# Side-chain substitutions in a nanobody against a DUF4174 protein

The target was a DUF4174 domain-containing protein from Algoriphagus. Its binding site centred on a stretch of strand bearing acidic and hydrophobic side chains, flanked by polar loops and a helix.

Target sequence: MVVLSSNPSLSLEDFRWKNRLLVIFGEEAIDKNLLETQLDEIQERKLIIMRFQNEELVFSTDTLDINVESFLKLKSRNPRADWVLIGLDGGVKSSGKSRDLDLLKTFKRIDSMPMRQSEMRKDRENS

Starting nanobody (VHH) sequence: EVQLVESGGGLVQPGGSLRLSCAASGFTFSNVLMSWVRQAPGKGLEWVATISAGSSNTDYVDSVKGRFTISRDNAKKSLYLQMNSLRAEDTAVYYCAKGSLPSSPSEYRGQGTLVTVSS

Modelled complex:
């Protein structure tokens, strides 16, 4: 007997107030070796980096089960962007072309966000 | 609970072939990227290959391109690595992994299967 089950997978909305997302639709400009060496910095910022190609997830810095449909809708709402950066509130905070994508610039952009600054204050209080 | 069980490793001569299998459970296999990673004796983990959930996108480390083929059967929740034209430097423990990066938490990697390429 074949049992059909609906396995939960995470849509874009499920990341709200949990993670910042760098969602890449175009040619990836970030060096994978750099990503490996920066995982602690990525995790500290609650950042997940994902790349989609041919309507599929082809790279992620996390192992979560992803429902790609919501991310394809994100692409359709941002048709001129090769990537988008999504803040904790679920809003698109920046976007651009593959040639403008840079991990350190992404970190600087995140660090300028009010929620990130609040996180850094809380970390100092708890340390 | 994510469980990944590798099999198919063994001793093979240079130029030989071997097919690795991985049985997956505890997650929706058909929704996720899967990878093979390997660890040569005394070395760190090296990413080998990745396949997308729908199998339409594959990627390989340069040293195995043209020799190794990653595949999956979502109905059987199984991941495969066909290894042809094996070389001594392919000797390693091979791990099935959920995700794209070899440094992912060990809970998303199986126990491994040993491949030894020696004459």
């Amino acid at each position: 007997m074949v049992v059909l089950s609906s396995n939960p997978s995470l849509s874009l909305e499920d990341f709200r107030w949990k993670n910042r997302l760098l969602v890449i639709f175009g040619e990836e400009a970030i060096d994978k070796n750099l990503l490996e060496t920066q995982l602690d910095e990525i995790q500290e910022r609650k950042l997940i980096i994902m790349r989609f190609q041919n309507e599929e997830l082809v790279f992620s810095t996390d192992t979560l089960d992803i429902n790609v449909e919501s991310f394809l809708k994100l692409k359709s709402r941002n048709p001129r962007a090769d990537w988008v950066l999504i803040g904790l509130d679920g809003g698109v905070k920046s976007s651009g072309k593959s040639r403008d994508l840079d991990l350190l610039k992404t970190f600087k952009r995140i660090d300028s966000m009010p929620m990130r600054q609040s996180e850094m204050r809380k970390d100092r209080e708890n340390s | 609970e994510v469980q990944l069980v590798e099999s198919g490793g063994g001793l093979v001569q240079p130029g030989g072939s071997l097919r690795l299998s991985c049985a997956a459970s505890g997650f929706t296999f058909s929704n996720v990227l899967m990878s093979w990673v390997r660890q040569a004796p005394g070395k760190g983990l090296e990413w080998v290959a990745t396949i997308s959930a729908g199998s339409s996108n594959t990627d390989y480390v340069d040293s195995v391109k043209g020799r190794f083929t990653i595949s999956r059967d979502n109905a059987k929740k199984s991941l495969y690595l066909q290894m042809n034209s094996l070389r001594a430097e392919d000797t390693a423990v091979y791990y099935c992994a959920k995700g794209s990066l070899p440094s992912s938490p060990s809970e998303y990697r199986g126990q491994g299967t040993l491949v030894t390429v020696s004459s």

All structures and binding outcomes here were computed, not measured. Residues are numbered sequentially along each chain, without an antibody numbering scheme. Each trial was compared with the baseline, meaning the best design up to that point.

## Trial 1: Thr28→Gln

Thr28→Gln did essentially nothing to predicted binding. In the binder's CDR1, threonine only grazed the target's Asn7 and Asp65, and the longer glutamine did the same. The starting design remained the baseline.

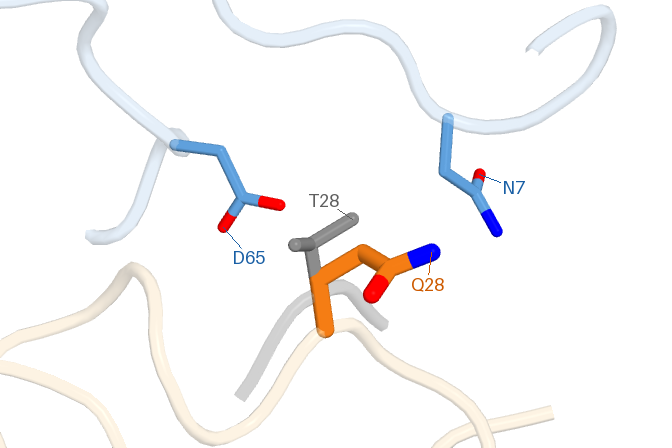
Thr28→Gln is shown with the old side chain in gray, the new one in orange, and target residues Asn7 and Asp65 in blue. These views use one predicted model apiece and draw its polar contacts as dashes; the description keeps to bonds found in a majority of the models.

## Trial 2: Ser52→Ile

Relative to the baseline, Ser52→Ile greatly weakened the predicted association. This CDR2 serine had rested against the target's Glu56 and hydrogen-bonded to it. The variant could not be placed reliably, but isoleucine lacks a hydroxyl and probably crowded the site. Serine stayed.

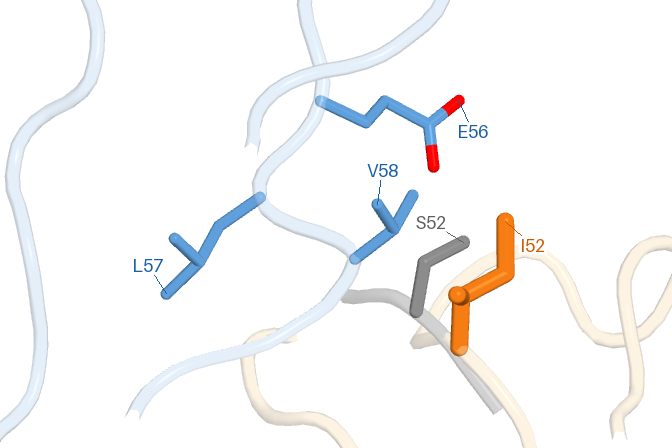
Ser52→Ile is shown beside target residues Glu56, Leu57 and Val58.

## Trial 3: Tyr108→Thr

The computed outlook for Tyr108→Thr was neutral. The CDR3 tyrosine had leaned on the target's Thr63, whereas threonine found no lasting contact. Elsewhere, binder Asn57 gained a hydrogen bond to target Gln53 and binder Leu101 met target Lys32, perhaps offsetting the loss. The substitution was not kept.

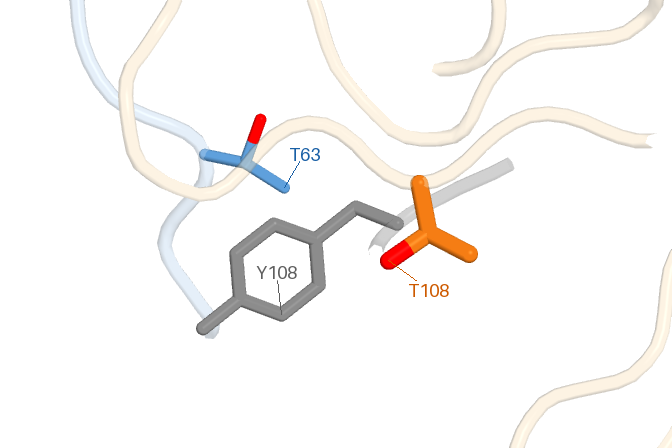
Tyr108→Thr is shown with target residue Thr63.

## Trial 4: Asn31→Ser

The Asn31→Ser variant was predicted to perform on par with the baseline. The CDR1 asparagine had brushed the target's Ser9 and Ile66, while serine brushed its Asp65. Neither seemed to contribute much, and asparagine stayed.

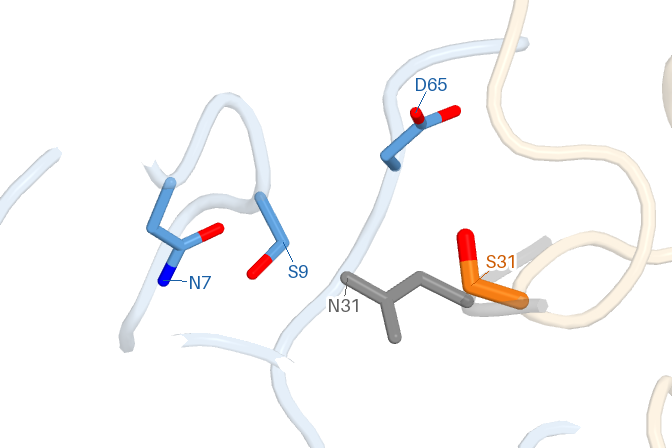
Asn31→Ser is shown near target residues Asn7, Ser9 and Asp65.

## Trial 5: Ser103→His

With Ser103→His, modelled affinity was preserved. The CDR3 serine had hydrogen-bonded to Glu36 on the target's helix. Histidine kept that interaction, packed against the glutamate and added a bond from its own backbone. These extra contacts brought no evident advantage, so the baseline stood.

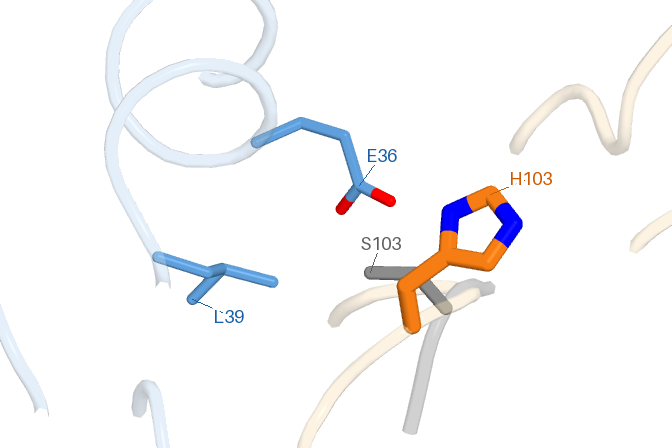
Ser103→His is shown with target residues Glu36 and Leu39.

## Trial 6: Phe27→Tyr, Leu33→Phe and Ser52→Arg

With Phe27→Tyr, Leu33→Phe and Ser52→Arg together, predicted binding worsened sharply. In the baseline's CDR1, Phe27 had only skimmed target Asp65, while Leu33 lay against Leu57, Val58 and Phe59 of the target's strand. Binder Ser52 had bonded to target Glu56.

The variant had no dependable bound structure. Enlarging two closely packed residues may have disrupted the fit, which would agree with the isoleucine result at position 52. No single substitution could be blamed, and all were dropped.

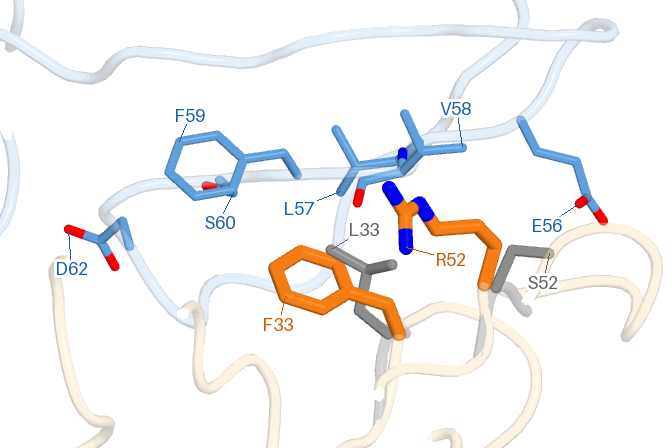
Leu33→Phe and Ser52→Arg are laid onto the earlier design's pose, beside target residues Glu56, Leu57, Val58 and Phe59.

## Trial 7: Gly54→Pro

Gly54→Pro made essentially no difference to computed binding. Glycine's backbone in CDR2 had hydrogen-bonded to target Glu56. Proline, which has no backbone NH, packed against that residue instead, and binder Asn31 settled against target Asp65. The exchange seemed even, and glycine stayed.

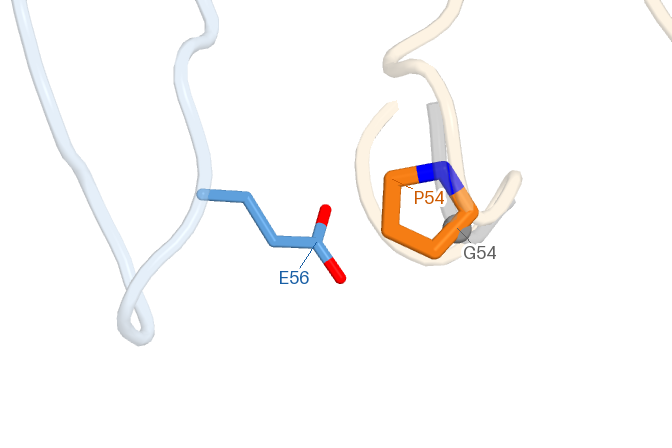
Gly54→Pro is shown next to target residue Glu56.

## Trial 8: Ser56→Met

Relative to the baseline, Ser56→Met did not alter the predicted association. The binder's serine, in CDR2, had hydrogen-bonded to the target's Glu56. Methionine bonded through its backbone instead and laid its side chain against the glutamate, apparently compensating for the missing hydroxyl. It was not carried forward.

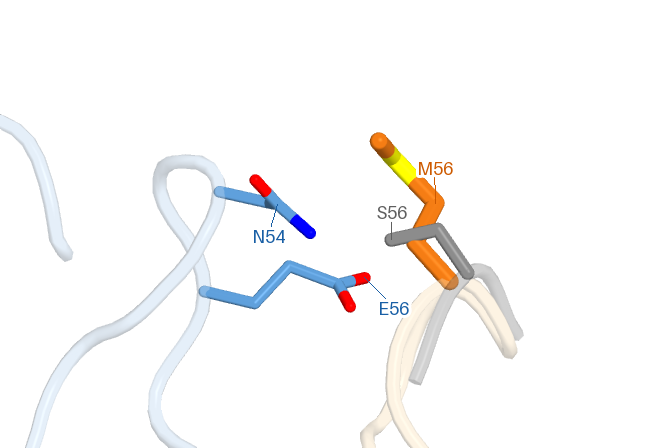
Ser56→Met is shown with target residues Asn54 and Glu56.

## Trial 9: Thr28→His

For Thr28→His, the predicted binding outlook was neutral. Threonine had hardly reached target Asn7 and Asp65, while histidine packed against target Ser6 and Asn7. Together with the glutamine result, this suggested a tolerant position at the rim. The baseline was unchanged.

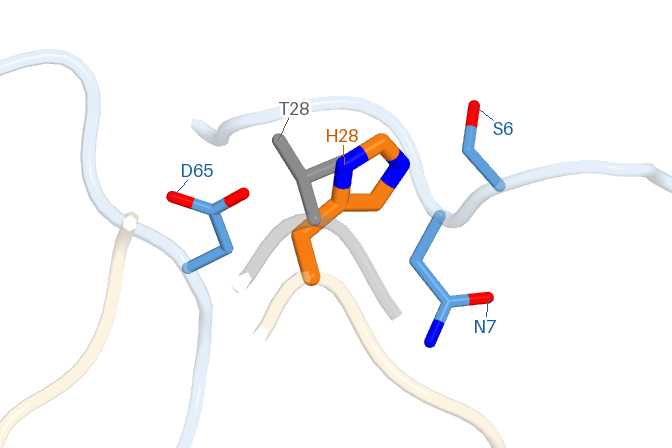
Thr28→His is shown near target residues Ser6, Asn7 and Asp65.

## Trial 10: Ser103→Arg

Against the target, the Ser103→Arg variant was computed to match the baseline. Serine's hydrogen bond to target Glu36 gave way to one with that residue's backbone, plus packing against Glu36 and Leu39 on the same helix. Despite the opposite charges, no salt bridge appeared. Serine was retained.

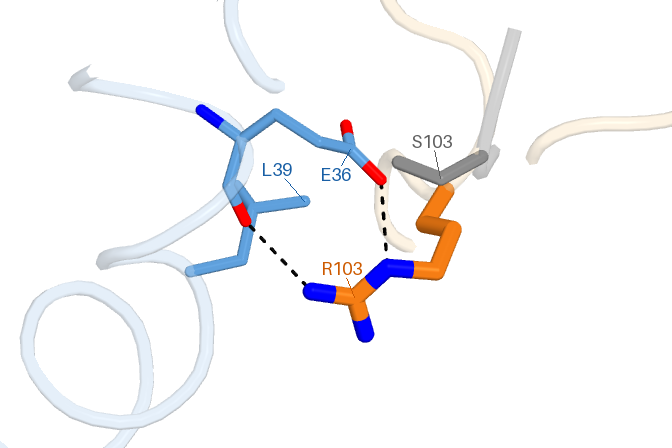
Ser103→Arg is shown beside target residues Glu36 and Leu39.

## Trial 11: Ser100→Gln

With Ser100→Gln, expected affinity fell steeply. This CDR3 serine had sat against target Phe59 and hydrogen-bonded to the backbone of target Ser60. No trustworthy complex emerged for the variant. Glutamine can also form hydrogen bonds, but it was probably too long for so close an approach, and it was discarded.

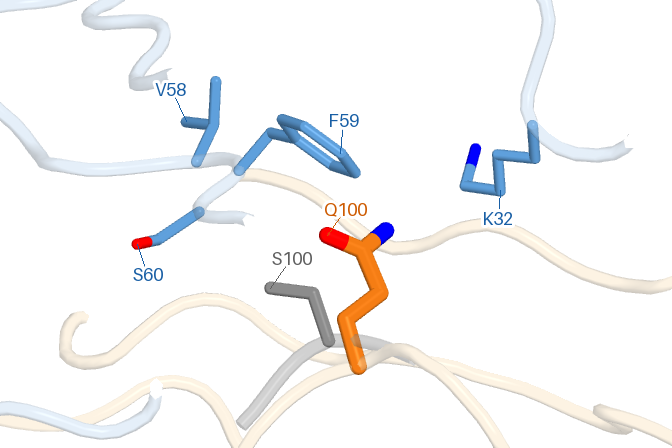
Ser100→Gln is shown with target residues Lys32, Val58, Phe59 and Ser60.

## Trial 12: Ser56→Ile

Predicted binding worsened with Ser56→Ile. Isoleucine packed against target Glu56 but lost serine's hydrogen bond, without the backbone bond that methionine had supplied. Branching close to the backbone may have prevented that arrangement. The baseline stood.

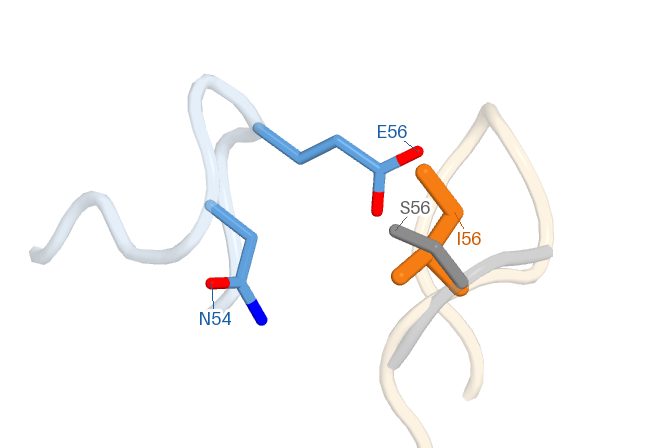
Ser56→Ile is shown near target residues Asn54 and Glu56.

## Trial 13: Ser100→Lys

Ser100→Lys greatly reduced modelled binding. Where serine had fitted against target Phe59 and bonded to the backbone of target Ser60, lysine left the binder without a reliable placement. As with glutamine, length was a plausible cause. Serine stayed.

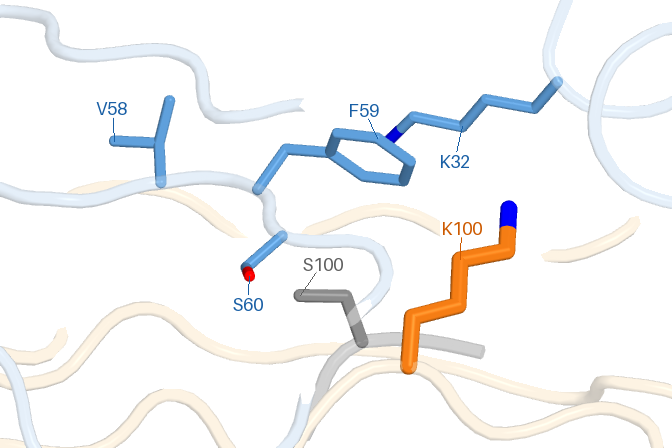
Ser100→Lys is shown beside target residues Lys32, Val58, Phe59 and Ser60.

## Trial 14: Thr50→Ala

Relative to the baseline, Thr50→Ala weakened the predicted association. The CDR2 threonine had made only glancing contact with target Val58, and alanine made none that persisted. Although binder Asn57 gained a hydrogen bond to target Gln53, binder Leu33 lost its packing against target Leu57 and Phe59. Threonine may therefore have helped position Leu33, and it was retained.

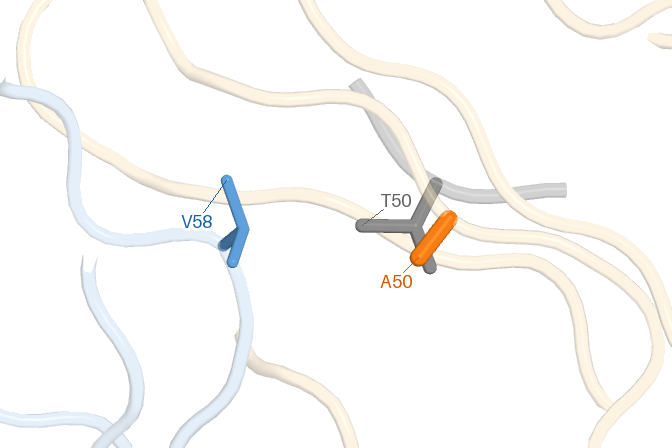
Thr50→Ala is shown with target residue Val58.

## Trial 15: Ser56→Lys

The computed outlook for Ser56→Lys was positive, and the variant became the baseline. Like methionine, lysine replaced serine's hydrogen bond to target Glu56 with a backbone bond and packing. Its positive charge near the glutamate may explain why it did better, although no salt bridge was seen. Binder Asn57 also bonded to target Gln53, but that contact had already appeared in variants that brought no gain.

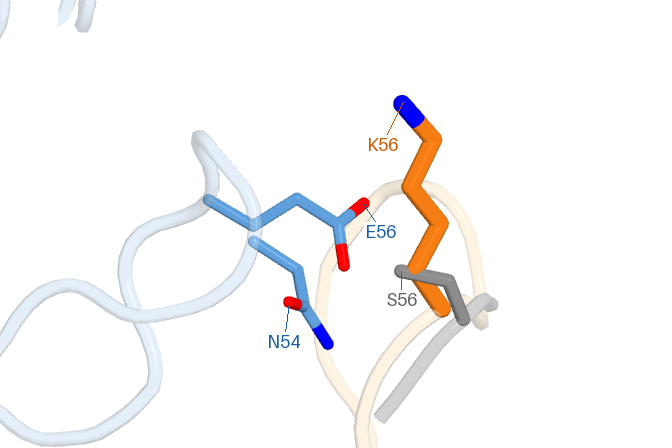
Ser56→Lys is shown beside target residues Asn54 and Glu56.

## Trial 16: Lys98→Phe

The Lys98→Phe variant was predicted to outperform the baseline and was carried forward, with Lys56 in place. In CDR3, lysine had packed against target Thr63 and formed a salt bridge with target Asp65. Phenylalanine gave up the bridge, kept the packing and reached target Leu4, as did binder Val2 and Phe27.

Binder Asn31 also gained a hydrogen bond to target Ser9, while binder Asn57 lost its bond to target Gln53 and binder Tyr108 left target Thr63. The new hydrophobic cluster plausibly outweighed the losses.

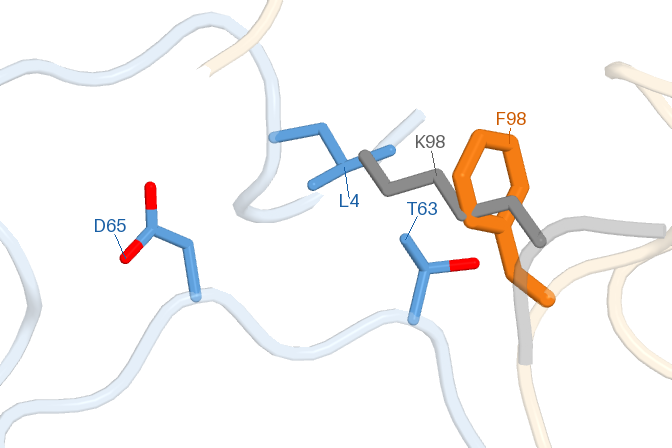
Lys98→Phe is shown with target residues Leu4, Thr63 and Asp65.

## Trial 17: Val32→Ser, Phe98→Lys and Ser104→Leu

With Val32→Ser, Phe98→Lys and Ser104→Leu, predicted affinity climbed, and all three were kept. In CDR1, valine had packed against target Leu4 and Asp65, whereas serine hydrogen-bonded to the aspartate. The restored Lys98 formed a salt bridge with that same residue and bonded to the backbone of target Thr63. In CDR3, Ser104 had touched target Leu39, while leucine lay against target Asp62 and Thr63.

The cluster around target Leu4 dissolved, and binder Asn31 lost a hydrogen bond to target Asp65, but binder Asn57 gained contacts with target Gln53 and Asn54. A better match to the target's acidic loop may explain the gain, though no substitution was isolated as its cause.

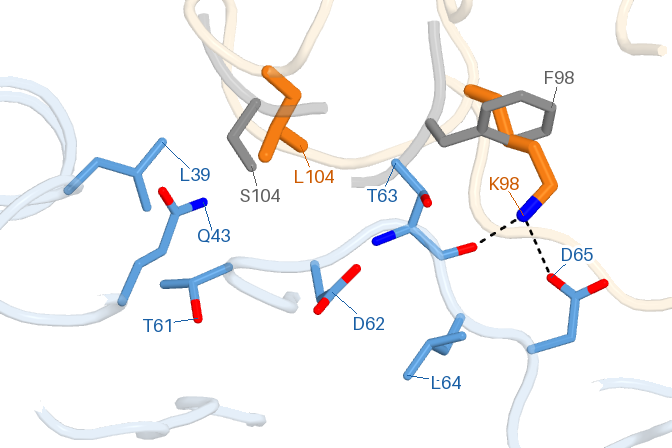
Ser104→Leu and Phe98→Lys are shown with target residues including Leu39, Asp62, Thr63 and Asp65.

## The resulting complex

The best design overall came from trial 17 and was predicted to bind far better than the start. It differed from the starting sequence by Val32→Ser, Ser56→Lys and Ser104→Leu.

Final sequence: EVQLVESGGGLVQPGGSLRLSCAASGFTFSNSLMSWVRQAPGKGLEWVATISAGSKNTDYVDSVKGRFTISRDNAKKSLYLQMNSLRAEDTAVYYCAKGSLPSLPSEYRGQGTLVTVSS

In its confidently modelled interface, CDR2 gathered around target Glu56, CDR3 spanned the helix, strand and acidic loop, and CDR1 reached target Asn7, Ser9 and Asp65. The binder's framework Trp47 and its Asp59 both met target Lys32, although Asp59 also lay near the like-charged target Glu28.

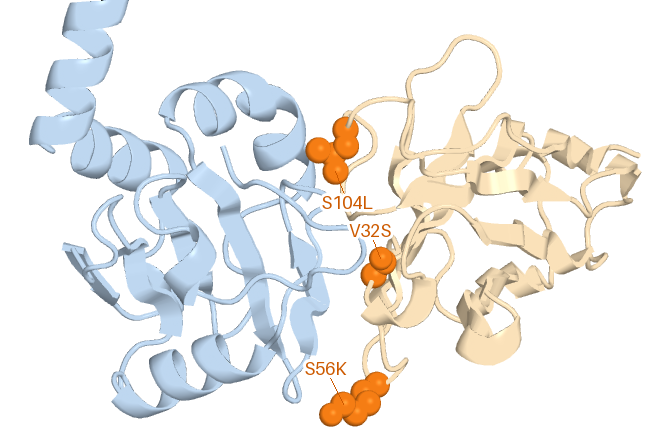
The whole final complex is shown with the target in pale blue, the binder in pale orange, and side chains that differ from the start as orange spheres.

## What this target wants from a binder

The predictions favored small hydroxyl side chains at binder positions 52 and 100, bonding to target Glu56 and the backbone of target Ser60. Binder Leu33 and Leu101 supplied hydrophobic packing around target Phe59, with binder Thr50 apparently in support. Near target Glu56, binder Asn57 provided hydrogen bonds, and lysine was the best residue tried at binder position 56.

Along the target's loop from Asp62 to Asp65, the favored binder combination was polar Ser32, positive Lys98 and hydrophobic Leu104. With Val32 and Ser104 present, however, phenylalanine was preferred at 98. The substitutions tried at binder positions 28, 31, 54, 103 and 108 made little predicted difference, even when they added contacts.

The predictions argued against bulky side chains at binder position 52, long ones at 100, isoleucine at 56 and trimming Thr50 to alanine.